The target was the bacterial small ribosomal subunit protein uS17.

Target sequence: MPKRILTGEVVSKSGSKTVKVKVTRRVPHPKYKKIVTLTKNYAAHDEKNQFNVGDKVRIQECRPLSATKRWEVLTAA

Starting nanobody (VHH), numbered sequentially along the chain: QVQLVESGGGLVQAGGSLRLSCAASGFTEPIWRMAWYRQAPGKEREWVAAISAASGSTKYADSVKGRFTISRDNAKNTVYLQMNSLKPEDTAVYYCYVMTERDYWGQGTQVTVSA

A model of the two together, with the target as the first chain:
Amino acid sequence: MPKRILTGEVVSKSGSKTVKVKVTRRVPHPKYKKIVTLTKNYAAHDEKNQFNVGDKVRIQECRPLSATKRWEVLTAA
Amino acid sequence: QVQLVESGGGLVQAGGSLRLSCAASGFTEPIWRMAWYRQAPGKEREWVAAISAASGSTKYADSVKGRFTISRDNAKNTVYLQMNSLKPEDTAVYYCYVMTERDYWGQGTQVTVSA
Repeated sequence: MPKRILTGEVVSKSGSKTVKVKVTRRVPHPKYKKIVTLTKNYAAHDEKNQFNVGDKVRIQECRPLSATKRWEVLTAA
Repeated sequence: QVQLVESGGGLVQAGGSLRLSCAASGFTEPIWRMAWYRQAPGKEREWVAAISAASGSTKYADSVKGRFTISRDNAKNTVYLQMNSLKPEDTAVYYCYVMTERDYWGQGTQVTVSA
């Protein structure tokens, strides 16, 4: 099964190498004529400490690093 | 069409300085992040510095902190890497990187630092 990749924005940092990433989806509501925004936060590992709050980032699914950290930031290339 | 053109590489003696430029053109998508990477012979490409397009916030790899400065000219969509106090271990091909909804790479510019 291919690992999932999500794009989001860093909203906070915890510890030296963990970022909280807000992923936003815009989906049509099945009963309304408008698009609704759904958000979810993911804890992701930033091994090189490359990102600050407000940065856009891609995260990839990985082996659980802790009970809540199942994602890591993708560094380019 | 999107183009990234690096310039400013060359040969310099240790302790010297170079300024790299990367001119970005042809983007129809918002630019999120611009960065410099480098690859020395026989080594993996490594991140050097980055700048957020929205905030102007900068980050540097530990190996270059205090010596390199990334900056951006928003009017020209050009990113710069000022490299001071250069060391032989800074010798590498330097690549410009631009993050939008897609990833874009330049072709690279050679920097050689002689002892």

All structures and binding outcomes described here are computational predictions, not experimental measurements.

The first mutant was R33L+S52D. The binder's Arg33, in CDR1, had rested against the target's Phe51 and formed a salt bridge with its Asp55, while Ser52, in CDR2, only grazed that aspartate. By the model, the mutant was far less likely to bind than the starting design. No reliable structure of the complex emerged. Removing a positive charge and adding a negative one beside Asp55 may have turned attraction into repulsion, although the effects of the substitutions could not be separated.

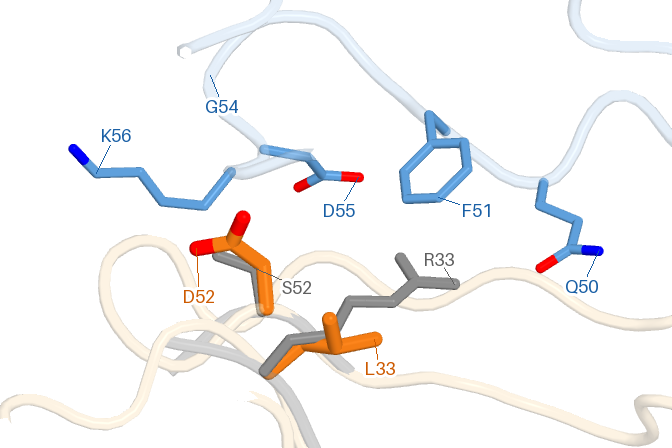
R33L+S52D laid onto the starting pose near the target's Phe51 and Asp55, with old side chains in gray, new ones in orange and target residues in blue. Each close-up shows one of several predicted models, with close polar atoms joined by dashes; the discussion ignores those that don't recur across predictions.

D103A replaced a CDR3 aspartate that had been paired with the target's Arg58. The calculation disfavored it, and the binder's position became uncertain. Alanine has no charge to offer an arginine, so the loss of the salt bridge was the likely cause.

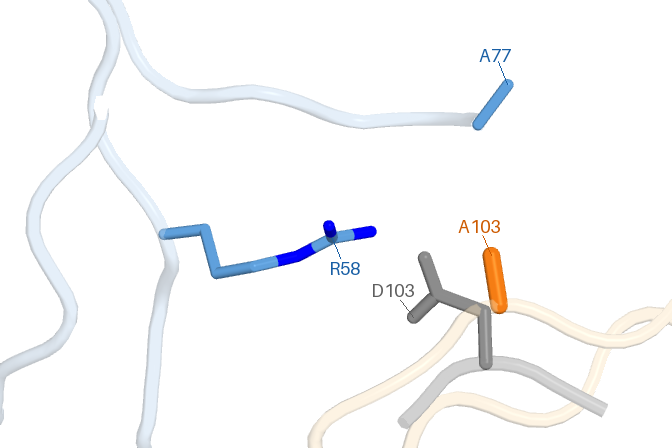
D103A, shown with the target's Arg58 and Ala77.

In R33K+M99S, the arginine beside the target's Phe51 and Asp55 was exchanged along with CDR3's Met99, which had lain along the target strand formed by Lys56, Val57 and Arg58. This mutant scored below the starting design and gave no dependable pose. Lysine keeps the charge but lacks arginine's flat guanidinium group, and serine covers much less surface than methionine. Either loss could have been responsible.

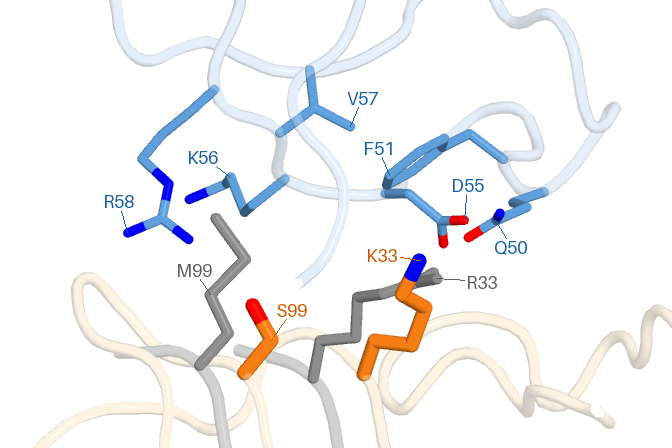
R33K+M99S, shown with the target's Phe51 and the stretch from Asp55 to Arg58.

R33S tested the partner of the target's Phe51 and Asp55 on its own. It was a much poorer predicted binder, and the model could not place it with confidence. Serine gives up both charge and reach, and the result suggested that Arg33 mattered in its own right.

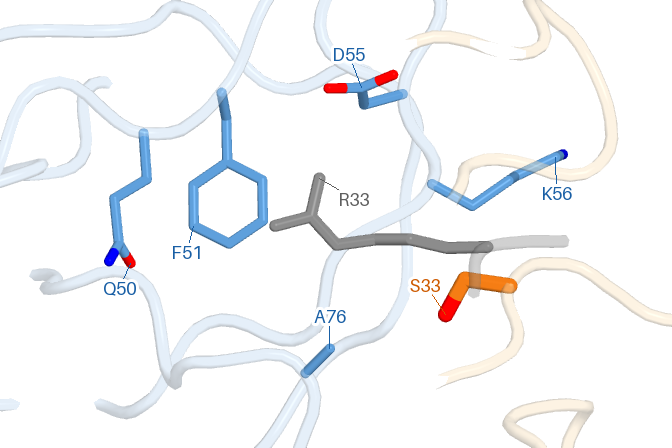
R33S, shown with the target's Gln50, Phe51 and Asp55.

M99Y put an aromatic residue where methionine had touched the target's Lys56, Val57 and Arg58. The modelled interaction got stronger, and the mutant became the current lead. Tyr99 packed against the target's Phe51, Val57, Arg58 and Thr75 and hydrogen-bonded to the backbone of Arg58 and Leu74. Elsewhere, the binder's Ser52, Lys59 and Tyr97 gained hydrogen bonds to the target's Asp55, Asn52 and Thr75, respectively, while Arg33 lost its salt bridge. A rigid ring with a polar tip probably suited a site that offered both packing surface and exposed backbone groups.

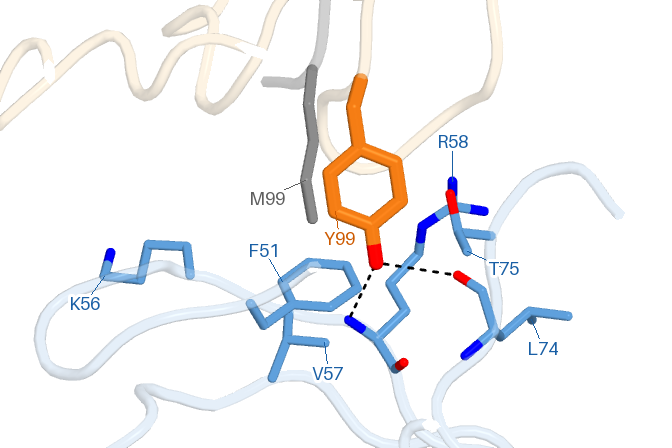
M99Y, shown with the target's Phe51, Val57, Arg58, Leu74 and Thr75.

Y99F removed only the hydroxyl from that tyrosine, the residue bonded to the target's backbone at Arg58 and Leu74. The mutant scored far below the current lead, with no well-defined complex. Since the ring remained, aromatic bulk alone was evidently insufficient. It may have covered polar backbone groups without giving them a hydrogen-bonding partner.

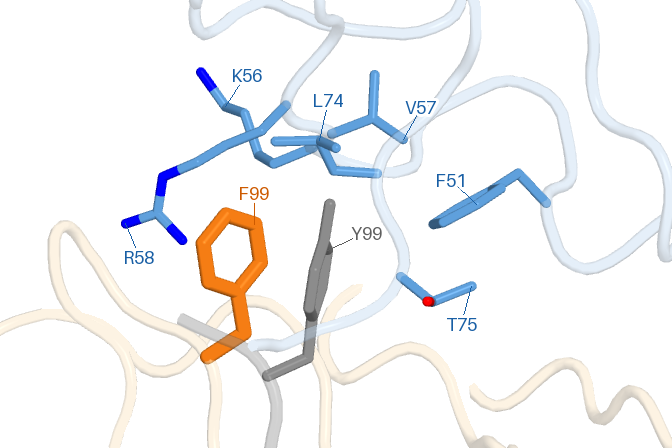
Y99F, shown with the target's Phe51, Arg58, Leu74 and Thr75.

A54S altered a CDR2 alanine that had no consistent contact with the target. Predicted binding was essentially unchanged, and the lead kept its alanine. The serine just brushed the target's Gly54, which suggested a position at the rim of the interface. The salt bridge between the binder's Arg33 and the target's Asp55 reappeared without evident benefit.

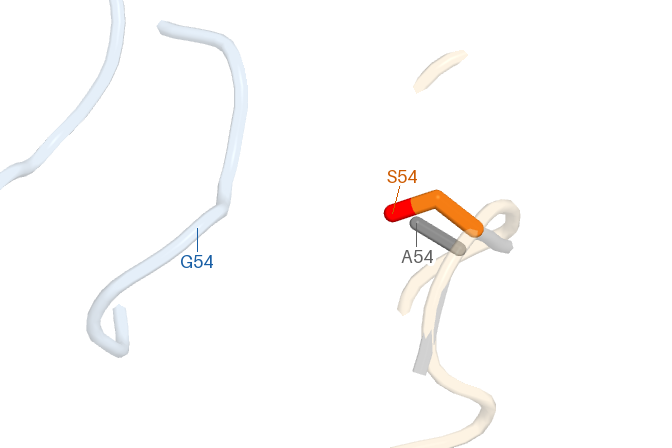
A54S, shown with the target's Gly54.

T100D introduced an acid in CDR3, at a threonine whose backbone had hydrogen-bonded to the target's Arg58. The calculation strongly disfavored it, and no trustworthy pose was found. The known contact did not explain this, because aspartate has the same backbone groups. The new side chain may have changed the shape of the loop on which that bond depended.

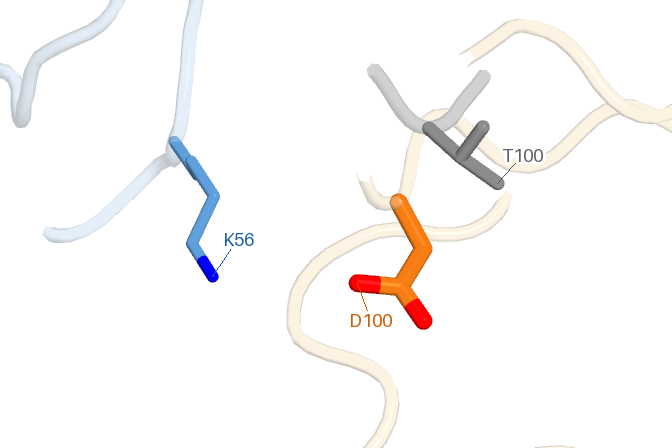
T100D, shown with the target's Lys56.

T100E placed a longer acid at the same backbone contact with the target's Arg58. The modelled interaction became much weaker, and the binder again had no settled position. Extra reach did not help, even near the target's basic Lys56 and Arg58. Threonine's branched side chain may have steadied the loop, or another negative charge may have been unwelcome so close to the binder's own Glu101 and Asp103.

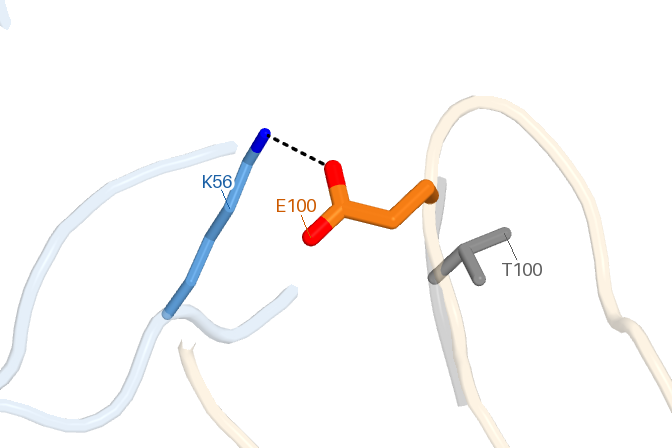
T100E, shown with the target's Lys56.

P30E+S57Y+Y97N changed all three CDRs. The binder's Pro30 had made no lasting contact, Ser57 had only skimmed the target's Asn52, and Tyr97 had hydrogen-bonded to the target's Thr75 and leaned on Ala76. This mutant was a better predicted binder and replaced the current lead. Glu30 formed a salt bridge with the target's Lys56. Tyr57 spread over the target loop of Gln50, Phe51 and Asn52 and hydrogen-bonded to the backbone of Asn49, whereas Asn97 kept only a faint contact with Ala76.

The surrounding contacts shifted too. The binder's Trp32 reached the target's Val57, Trp47 reached Lys48, and Ser55 bonded to Asp55. The binder's Lys59 lost its bond to Asn52 but no longer sat near the like-charged Lys13 of the target. The new ion pair and the wider coverage of the loop plausibly outweighed the losses, but no single substitution could be credited.

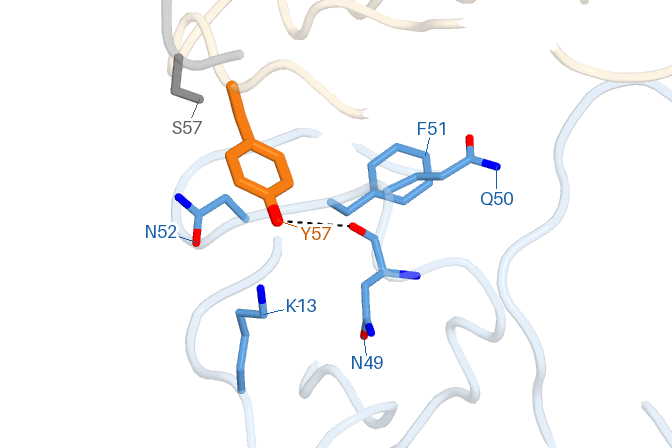
S57Y from P30E+S57Y+Y97N, shown with the target's Asn49, Gln50, Phe51 and Asn52.

K59S shortened a CDR2 lysine that by then lay against the target's Asn49 and Gln50. By the model, the mutant was more likely to bind, and it took over as the current lead. Ser59 made only light contact with those residues, so new contacts did not account for the gain. Shedding a flexible, positively charged side chain near a basic target, or making room beside the binder's Tyr57, may have helped.

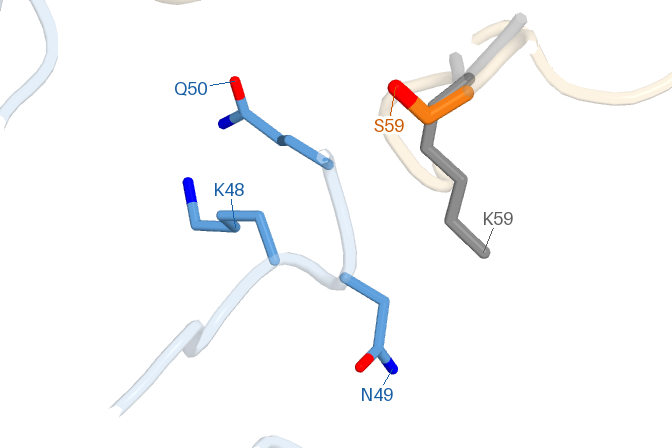
K59S, shown with the target's Lys48, Asn49 and Gln50.

S52T+Y57W enlarged two CDR2 residues: the serine hydrogen-bonded to the target's Asp55, and the tyrosine lying on its loop from Asn49 to Asn52. The calculation favored the pair, and both were carried forward. Thr52 kept the hydrogen bond and added packing against the target's Phe51 and Asp55. Trp57 preserved the tyrosine's contacts, including the bond to the Asn49 backbone. The binder's Arg33 also settled against the target's Thr75, and Ser59 against Gln50. Each substitution added nonpolar surface while retaining a hydrogen-bond donor, which probably tightened the fit, though their shares were unknown.

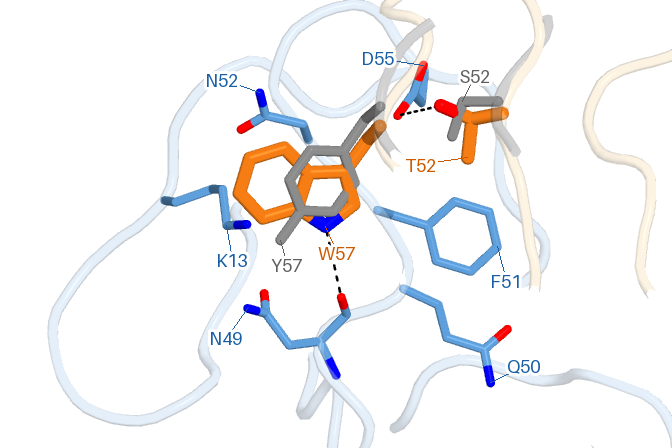
S52T+Y57W, shown with the target's Asn49, Gln50, Phe51, Asn52 and Asp55.

R33Y returned to the CDR1 arginine, which now hydrogen-bonded to the target's Gln50 and packed against Phe51 and Thr75. The mutant was a far poorer predicted binder than the current lead, and its docking was uncertain. Size and polarity alone therefore seemed inadequate here. Together with the earlier replacements, this pointed to a need for arginine's combination of flexible reach and a flat, charged tip, even without the salt bridge to Asp55.

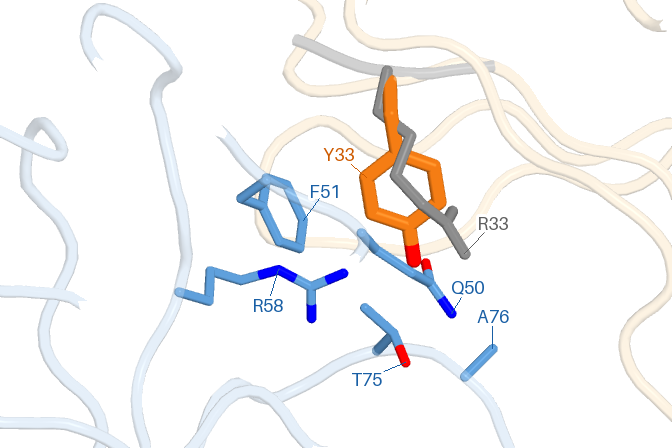
R33Y laid onto the earlier design's pose, with the target's Gln50, Phe51 and Thr75.

W57F+T100H changed the tryptophan covering the target's Asn49 to Asn52 and the threonine whose backbone bonded to Arg58. The modelled interaction weakened sharply. Phe57 touched only the target's Asn52, and His100 made no persistent contact. The binder's Glu30 also lost its salt bridge to Lys56, and Arg33 its packing on Thr75. Phenylalanine lacks the side-chain donor shared by tyrosine and tryptophan, but other replacements of Thr100 had already fared badly, so either substitution might have loosened the complex.

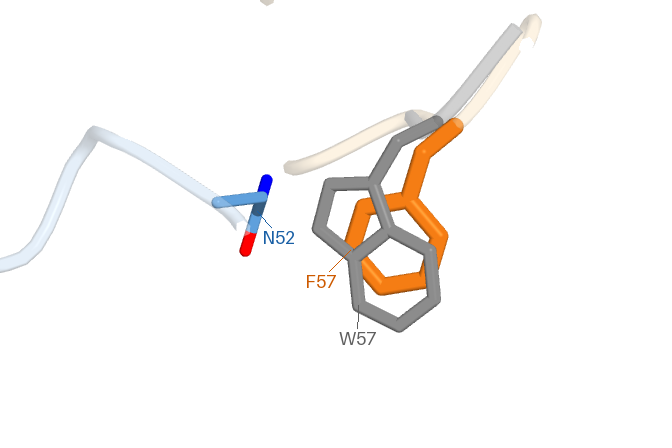
W57F from W57F+T100H, with the earlier binder laid onto the new pose beside the target's Asn52.

A54V enlarged the CDR2 alanine, which at this stage lightly touched the target's Gly54 and Asp55. The mutant scored about level with the current lead and was not adopted. Val54 did pack against Gly54, but a contact at the edge of the site apparently added little, consistent with the earlier serine result.

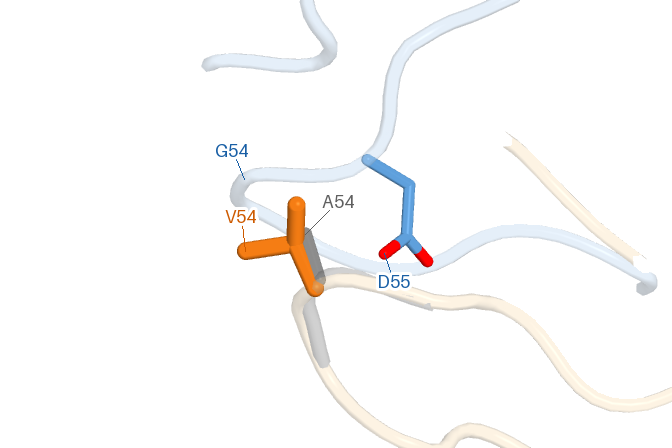
A54V, shown with the target's Gly54 and Asp55.

Y99Q replaced the tyrosine that packed on the target's Phe51, Arg58 and Thr75 and bonded to the backbone of Arg58 and Leu74. By the model, this mutant was less likely to bind. Gln99 made only glancing contact with Arg58 and Leu74, and the binder's neighboring Thr100 lost its backbone bond to Arg58. Phenylalanine had offered a ring without a polar tip, and glutamine a polar tip without a ring, so the site appeared to want both.

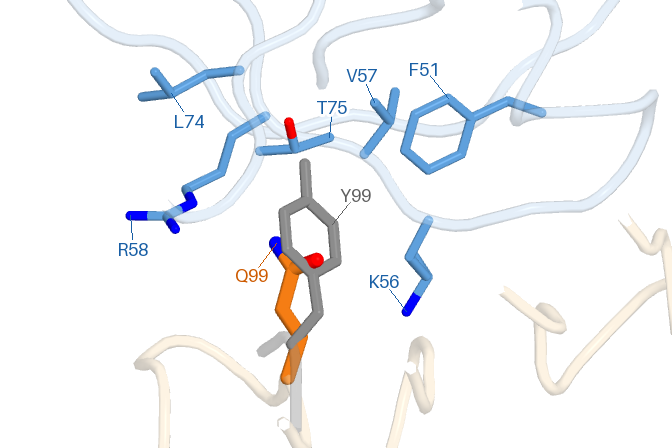
Y99Q, shown with the target's Phe51, Arg58, Leu74 and Thr75.

The best design overall carried P30E+S52T+S57W+K59S+Y97N+M99Y. It was a far better predicted binder than the starting nanobody, and its interface was modelled with confidence.

Final sequence: QVQLVESGGGLVQAGGSLRLSCAASGFTEEIWRMAWYRQAPGKEREWVAAITAASGWTSYADSVKGRFTISRDNAKNTVYLQMNSLKPEDTAVYYCNVYTERDYWGQGTQVTVSA

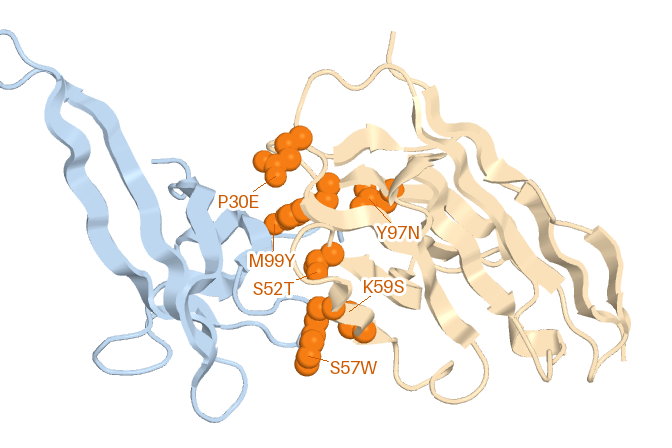
The final complex, with the target in pale blue, the binder in pale orange and the side chains that differ from the start as orange spheres.

Against this target, the predictions favored side chains that combined packing with hydrogen bonding, especially around the target's Phe51. The clearest preferences in the binder were tyrosine at 99, reaching the target's backbone at Arg58 and Leu74, and arginine at 33, against Gln50, Phe51 and Thr75. The binder's Thr100 and Asp103 held the target's Arg58 through a backbone bond and a salt bridge. A small serine was preferred to lysine at binder position 59.

Other favored choices were tested only in combination: a large aromatic donor at binder position 57 for the target's Asn49 to Asn52 loop, threonine at 52 for its Asp55, and glutamate at 30 for its Lys56. The binder's Trp32, Tyr37, Trp47 and Trp105 supplied further packing but were never varied, while position 54 accepted alanine, serine or valine about equally. The calculations argued against replacing the binder's Arg33 or Thr100, removing the charge at 103, or giving up either the ring or the hydroxyl at 99.